# Editing a nanobody against a bacterial transcriptional regulator

The target was a bacterial transcriptional regulator, possibly a single domain of it.

Target sequence: MDSQEFKRLRKKLGKNQRQMAELLAVSLKAIHSYEQGWRTVPPAVARQVYFLTSRLGAGDHRPCWDVTGCPEERKVNCPAWEFRSGEICWFVNGTLCDGTARKSWDDKMLVCRNCKMFANRVAD

Starting nanobody, numbered sequentially along the chain: QVQLVESGGGSVQAGGSLRLSCAASGSIFSIRITGWYRQAPGKQRELVAAISSIGHPLYADFVKGRFTISRDNAKNTVYLQMNSLKPEDTAVYYCKAIKTENAGFRTYNNYWGQGTQVTVSS

Here is the predicted structure of the unmutated complex.
């Protein structure tokens, strides 16, 4: 998540920087640093922002394996199924959408940004 | 390492019931998923049911509500309750455990039991 995306999503949530700091349980200085691009938004903070943003929608509750038609062998090995997290699969690291788990959550997001589960529920 | 011991197989008349057990021992704390697979002669091994460490179940379509997977954490045992058995259910049933092995990568190792025979007579 870059500084422009962080600022856009803060505005989409209807929060000023002070309210956003309180909501995410971080300092106001941290919010300033994220929006100025002086600090990278940590994956833990980015996941919170994406989760809250996903709650603004109408609530399509279909899990990712139904939306994407995930093969049963992949599904049973995937942490999204393991932890009942198919509605918020971008939140969980180690998902197998590209055949293998990515090394980091940031690398996983390169795949998720082009997925219906993220684009239709979080990214707009 | 993980060791899996299946039990509860046997012969039963069509319409009958069996309960399979899969007892896990060894390094079991990082087992993510335990499942039952079956293989009939001349057929590919197929998934029957699986259960996650938090109790989230998955069933193959051919189960159609006849089987129930469950776990007993105190005994480190996963059960497959098989009701309304059909001759088509005749197979060797294998327990499989999926364990996380590498914290730096999402690497999973599969562990298999030796299998237990289920035979359903007409």
């Amino acid at each position: 998540m870059d500084s422009q995306e962080f600022k856009r999503l803060r505005k989409k949530l209807g929060k000023n920087q002070r309210q956003m700091a309180e909501l995410l349980a971080v300092s106001l200085k941290a919010i300033h640093s994220y929006e100025q691009g002086w600090r990278t938004v940590p994956p833990a903070v980015a996941r919170q922002v994406y989760f809250l943003t996903s709650r603004l929608g109408a609530g399509d509750h279909r899990p990712c394996w139904d939306v994407t038609g995930c093969p049963e062998e992949r599904k049973v090995n995937c942490p999204a199924w393991e932890f009942r997290s198919g509605e918020i699969c971008w939140f969980v690291n180690g998902t197998l959408c590209d055949g293998t788990a990515r090394k980091s959550w940031d690398d996983k997001m390169l795949v998720c940004r082009n997925c219906k589960m993220f684009a239709n529920r979080v990214a707009d | 390492q993980v060791q899996l011991v299946e039990s509860g197989g046997g012969s039963v008349q069509a319409g009958g019931s069996l309960r399979l057990s899969c007892a896990a021992s060894g390094s079991i704390f990082s087992i993510r998923i335990t499942g039952w697979y079956r293989q009939a002669p001349g057929k590919q091994r197929e998934l029957v049911a699986a259960i996650s460490s938090i109790g989230h179940p998955l069933y193959a379509d051919f189960v159609k509500g006849r089987f129930t997977i469950s776990r007993d954490n105190a005994k480190n045992t996963v059960y497959l309750q098989m009701n309304s058995l059909k001759p088509e259910d005749t197979a060797v049933y294998y327990c499989k455990a999926i364990k996380t092995e590498n914290a730096g990568f999402r690497t999973y190792n599969n562990y298999w039991g030796q299998g237990t025979q289920v035979t359903v007579s007409s």

All structures and binding outcomes here were predicted by computation, and none was measured in an assay.

## Round 1: Y108F

Once Y108F was introduced, the predicted interaction with the target was essentially unaltered, and the starting design remained the incumbent. Binder Y108, in CDR3, had only grazed target N77, and phenylalanine did the same, suggesting that the hydroxyl contributed little. Elsewhere, binder I54 lost its packing on target E82, and binder D61 came near the like-charged target E72, at no evident cost.

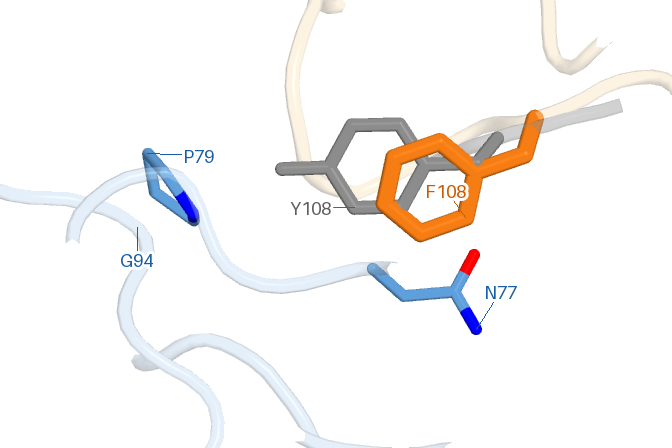
Y108F beside target N77, P79 and G94, with the old side chain gray, the new one orange and target residues blue. The close-ups each come from a single predicted structure, whose polar contacts are dashed; the text follows the consensus of the predictions, so the two can differ.

## Round 2: I98L

Predicted binding strength for I98L seemed level with the incumbent's, so the edit was not kept. In CDR3, binder I98 had lain at the edge of contact with target N77, whereas leucine packed against it. Moving the side-chain branch brought a closer fit but no apparent benefit.

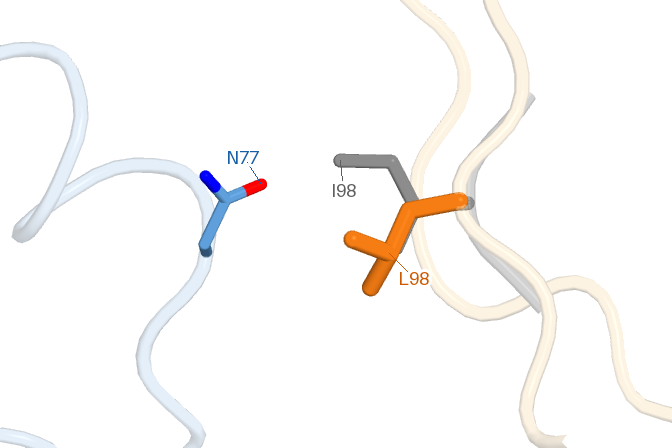
I98L next to target N77.

## Round 3: Y108E

For Y108E, predicted binding held, and the incumbent stayed. Glutamate gave up the tyrosine's faint contact with target N77 and found no lasting partner, while binder I54 again left target E82. Tolerance of both an aromatic ring and an acid suggested that binder position 108 was peripheral.

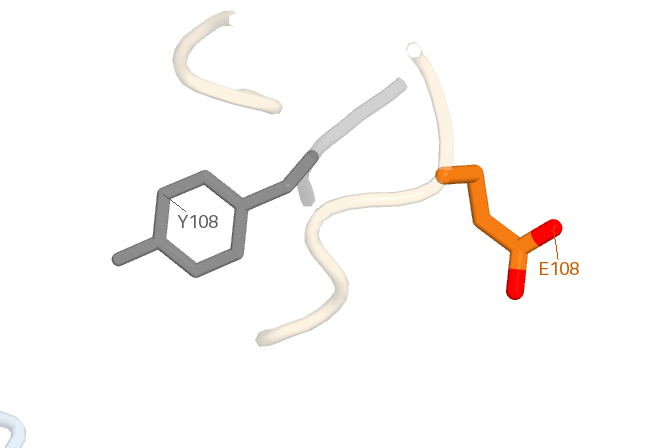
Y108E, with the old binder laid onto the new pose and no target residue close enough to draw.

## Round 4: H56M/R106F

The H56M/R106F variant was predicted to bind the target worse and was dropped. Binder H56, in CDR2, had packed on target W65, W81 and R84 and hydrogen-bonded to the W81 backbone. Methionine kept the packing but lost the bond, although the backbone of binder P57 gained one to target W81. In CDR3, F106 packed on target G94 and A101, where arginine had only brushed A101. The lost histidine bond was a plausible cause, but this round could not separate the edits.

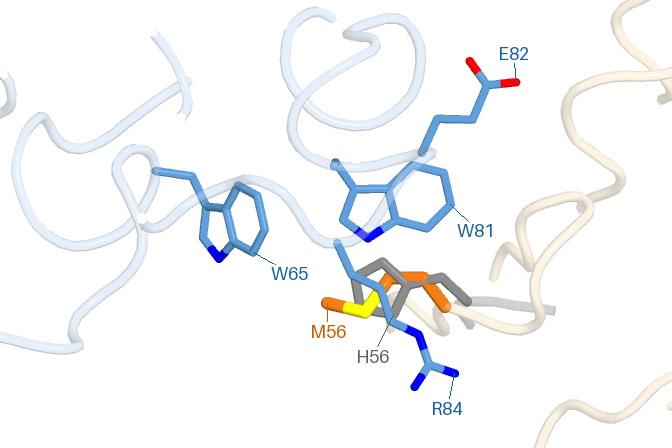
H56M among target W65, W81, E82 and R84.

## Round 5: I51K/H56G

With I51K/H56G, computed binding came out far weaker than the incumbent's, and the pair was rejected. No reliable pose emerged, so new contacts could not be read. Glycine removed the ring that had lain against target W65, W81 and R84. Lysine put a charge at binder position 51 in CDR2, where isoleucine had hardly reached target W81 and may have supported the fold. Either change could have been responsible.

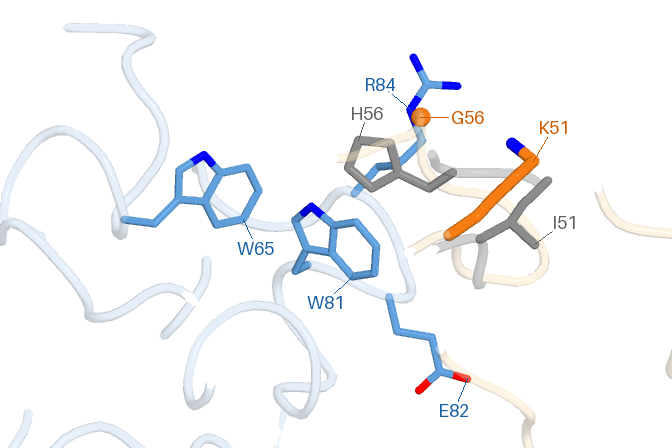
I51K/H56G near target W65, W81, E82 and R84.

## Round 6: G55L

Once G55L was introduced, the modelled interaction weakened, and glycine was retained. The backbone of binder G55, in CDR2, had hydrogen-bonded to target R84, but leucine made no persistent contact. Its bulk may have moved the loop out of position for that bond.

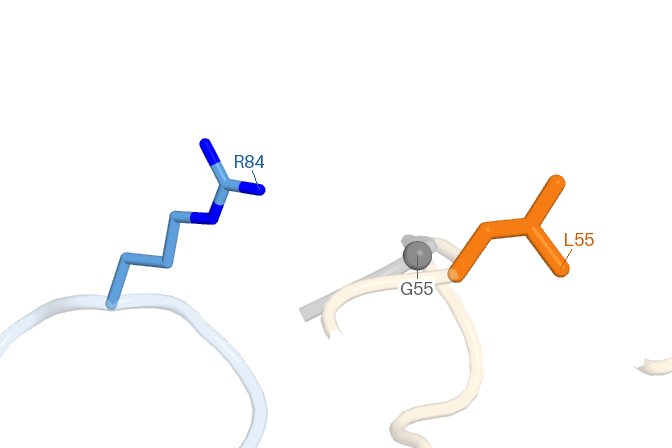
G55L beside target R84.

## Round 7: G55A

Binding strength for G55A was predicted to match the incumbent's, which stayed in place. Unlike leucine, alanine preserved the backbone hydrogen bond to target R84. Binder position 55 therefore seemed to accept a small side chain, provided the backbone could still reach its partner.

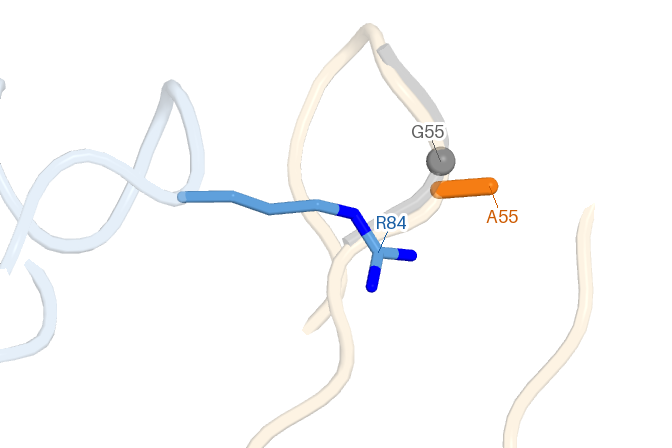
G55A beside target R84.

## Round 8: S52D/F105I

For S52D/F105I, predicted binding worsened sharply, with no dependable pose, and neither edit was kept. Binder S52, in CDR2, had packed on target W81 and E82 and hydrogen-bonded to the E82 backbone. Aspartate would lack the donor hydroxyl and set a negative charge beside a glutamate. Binder F105, in CDR3, had no stable target contact, making S52D the likelier cause, though it was not tested alone.

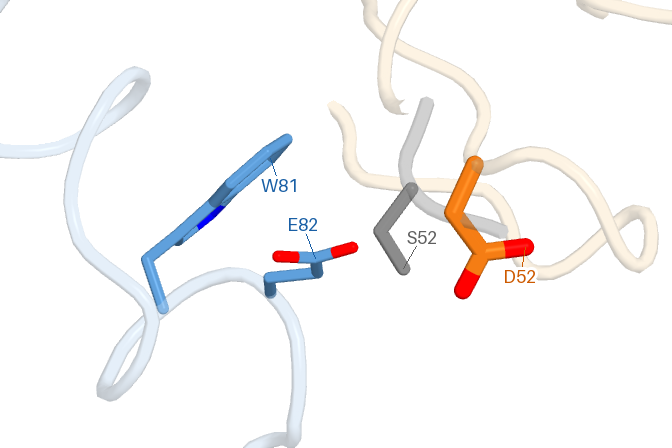
S52D against target W81 and E82.

## Round 9: A50Y/H56L

The A50Y/H56L variant was expected to bind far worse and was discarded. It could not be placed with confidence. Binder A50, in CDR2, had lightly touched target V76 and W81, and tyrosine may have been too large for that space. Leucine could not reproduce binder H56's hydrogen bond to target W81. Crowding, the missing bond or both could have explained the decline.

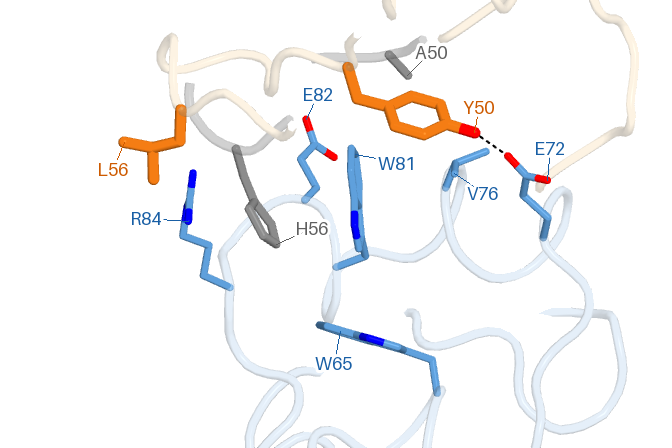
A50Y/H56L with target W65, E72, V76, W81, E82 and R84.

## Round 10: R32L/Y108K

With R32L/Y108K, predicted binding came out weaker, the pose was uncertain, and the incumbent stood. Binder R32, in CDR1, had packed on target E82, formed a salt bridge with it and hydrogen-bonded to the backbone of target N77. Leucine could supply neither polar interaction. Binder position 108 had tolerated earlier edits, so suspicion fell on R32L, although the lysine could not be cleared.

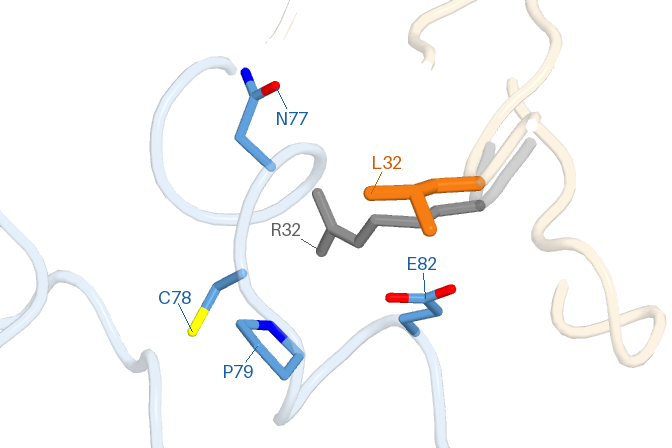
R32L near target N77, C78, P79 and E82.

## Round 11: A50V/G55R

Once A50V/G55R was introduced, the computed interaction weakened, and the pair was set aside. No trustworthy pose was available to explain it. Valine added bulk near target V76 and W81, while arginine placed a long, positive side chain where the binder's backbone had bonded to the likewise positive target R84. Both were plausible liabilities.

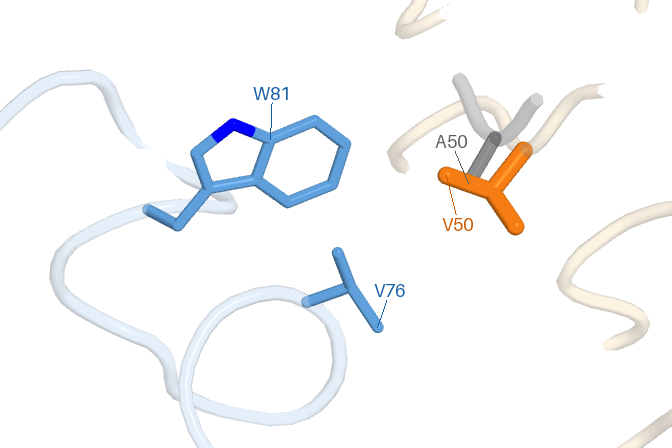
A50V beside target V76 and W81.

## Round 12: P57T

Predicted binding strength for P57T seemed higher than the incumbent's, and this variant became the new incumbent. Proline and threonine at this CDR2 position both merely skimmed target W81, so the contacts did not explain the gain. Removing proline's ring may have let the loop settle more comfortably between binder H56 and L58.

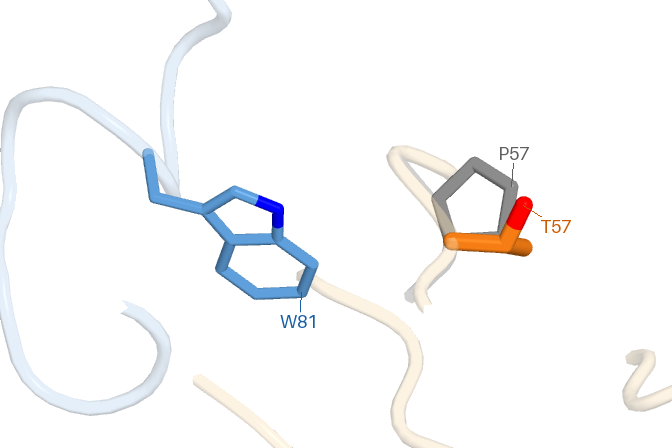
P57T next to target W81.

## Round 13: I51P/G55K

For I51P/G55K, predicted binding fell steeply, no credible pose was found, and the P57T incumbent remained. Binder I51 had made little contact with target W81, but proline could have distorted the strand leading into CDR2. Lysine brought bulk and positive charge to the site of the backbone bond with target R84. Their separate effects were unknown.

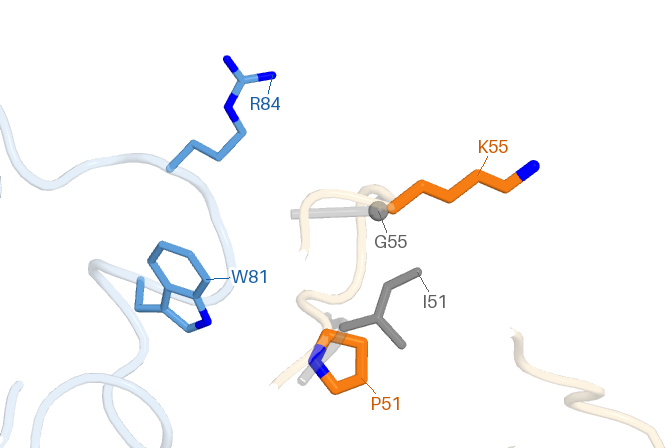
I51P/G55K near target W81 and R84.

## Round 14: T57S/L58V

The T57S/L58V variant was predicted to bind much worse, lacked a convincing pose and was not adopted. In the incumbent's CDR2, L58 packed on target K75, V76 and W81, whereas T57 scarcely met W81. The shorter valine may have failed to span that patch, though serine might also have changed the loop's shape.

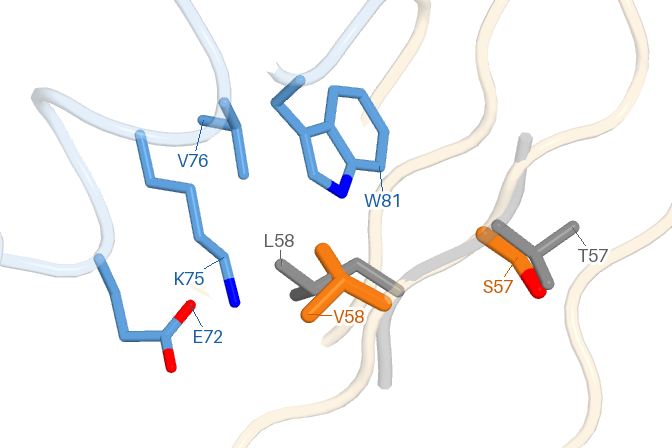
T57S/L58V with target E72, K75, V76 and W81.

## Round 15: L58H

With L58H, modelled binding came out stronger, and the incumbent now carried P57T/L58H. Histidine retained leucine's packing on target K75, V76 and W81, extended it to E72, and hydrogen-bonded to E72 and K75. A ring that both packs and forms hydrogen bonds appeared to suit this helical patch of mixed charged and hydrophobic residues. Binder L47 and A50 also gained packing on target V76, as did binder I98 on target N77.

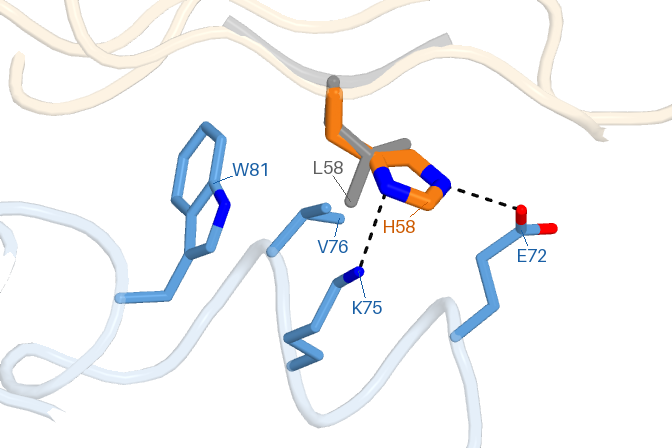
L58H against target E72, K75, V76 and W81.

## Round 16: H56M

Once H56M was introduced alone, the predicted interaction weakened, so histidine stayed. Methionine still packed on target W65, W81 and R84 but lost histidine's hydrogen bonding to W81, including that to its backbone. The binder also lost G55's bond to target R84, I33's packing on target E82 and I98's on target N77. Hydrophobic packing was apparently insufficient here, and histidine's polar ring may have helped seat the surrounding interface.

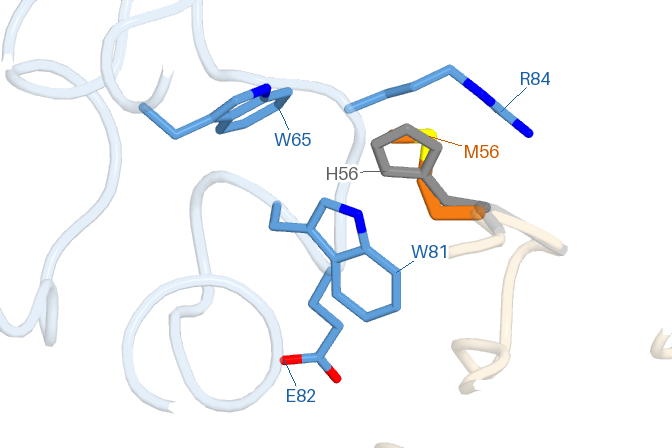
H56M with target W65, W81, E82 and R84.

## Round 17: R106F

Expected binding strength for R106F alone was about level with the incumbent's, and the edit was not carried forward. Binder R106 by now packed on target A101 and K103. Phenylalanine kept these contacts and added target N93 and G94, but the broader coverage brought no clear gain. Together with round 16, this pointed to H56M as the cause of the decline in round 4.

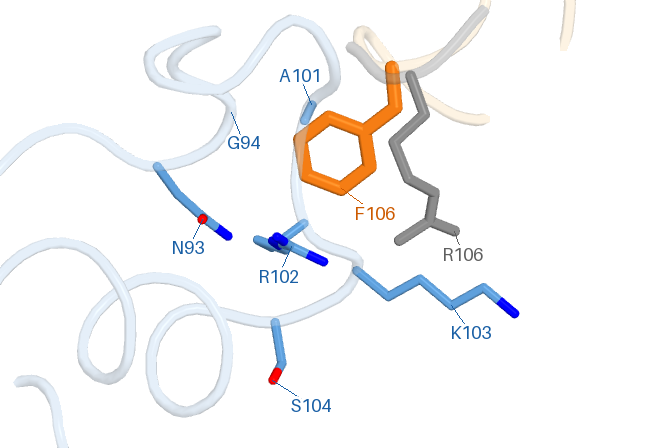
R106F beside target N93, G94, A101 and K103.

## Round 18: F105Y/R106F

For F105Y/R106F, predicted binding improved, and both edits entered the incumbent. Binder F105 had been packing on target P79 and G94. Tyrosine instead packed on target E82 and F83 and hydrogen-bonded to E82, an interaction well suited to its hydroxyl. Binder F106 covered target P79, N93, G94 and A101, where arginine had lain on A101 and K103, thereby taking over the patch that residue 105 had left. Since R106F alone had been neutral, the tyrosine appeared important, but whether it needed F106 was untested.

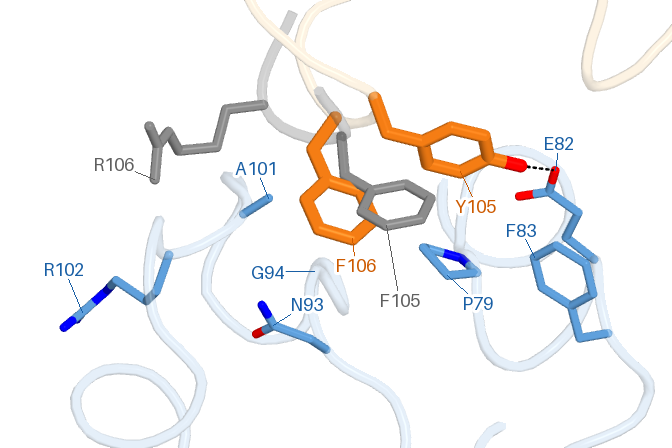
F105Y/R106F with target P79, E82, F83, N93, G94 and A101.

## Final design: P57T/L58H/F105Y/R106F

The last incumbent was the best design overall. It was predicted to bind far better than the start, with a confidently modelled interface.

Final sequence: QVQLVESGGGSVQAGGSLRLSCAASGSIFSIRITGWYRQAPGKQRELVAAISSIGHTHYADFVKGRFTISRDNAKNTVYLQMNSLKPEDTAVYYCKAIKTENAGYFTYNNYWGQGTQVTVSS

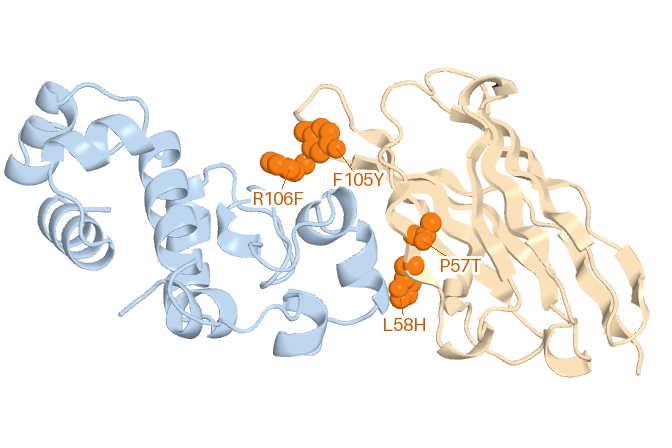
The final complex, with the target pale blue, the binder pale orange and the side chains that differ from the start shown as orange spheres.

## What the predictions favored

The predictions favored an interface centered on target W81 and E82, with side chains that combined packing and polar bonding. In CDR2, that meant H56 bonding to target W81, H58 reaching target E72 and K75, and the small donor S52 at the target E82 backbone. Glycine or alanine at binder position 55 preserved the bond to target R84, and threonine was preferred to proline at 57.

Target E82 was also met by a salt bridge from binder R32 and a hydrogen bond from binder Y105, beside which binder F106 covered target P79, N93, G94 and A101. Target E73 paired with binder K96 and framework Y37. Nonpolar binder residues completed the surface: I33 on target W81, I54 on target F83, L47 and A50 on target V76, and I98 on target N77.

The clearest changes to avoid were methionine at binder position 56 and leucine at 55, each of which cost hydrogen bonding. Paired edits also cautioned, less conclusively, against bulk at binder position 50, charge or proline at 51, an acid at 52, long positive side chains at 55, valine at 58 and loss of R32. Single edits at binder positions 98 and 108 made little predicted difference.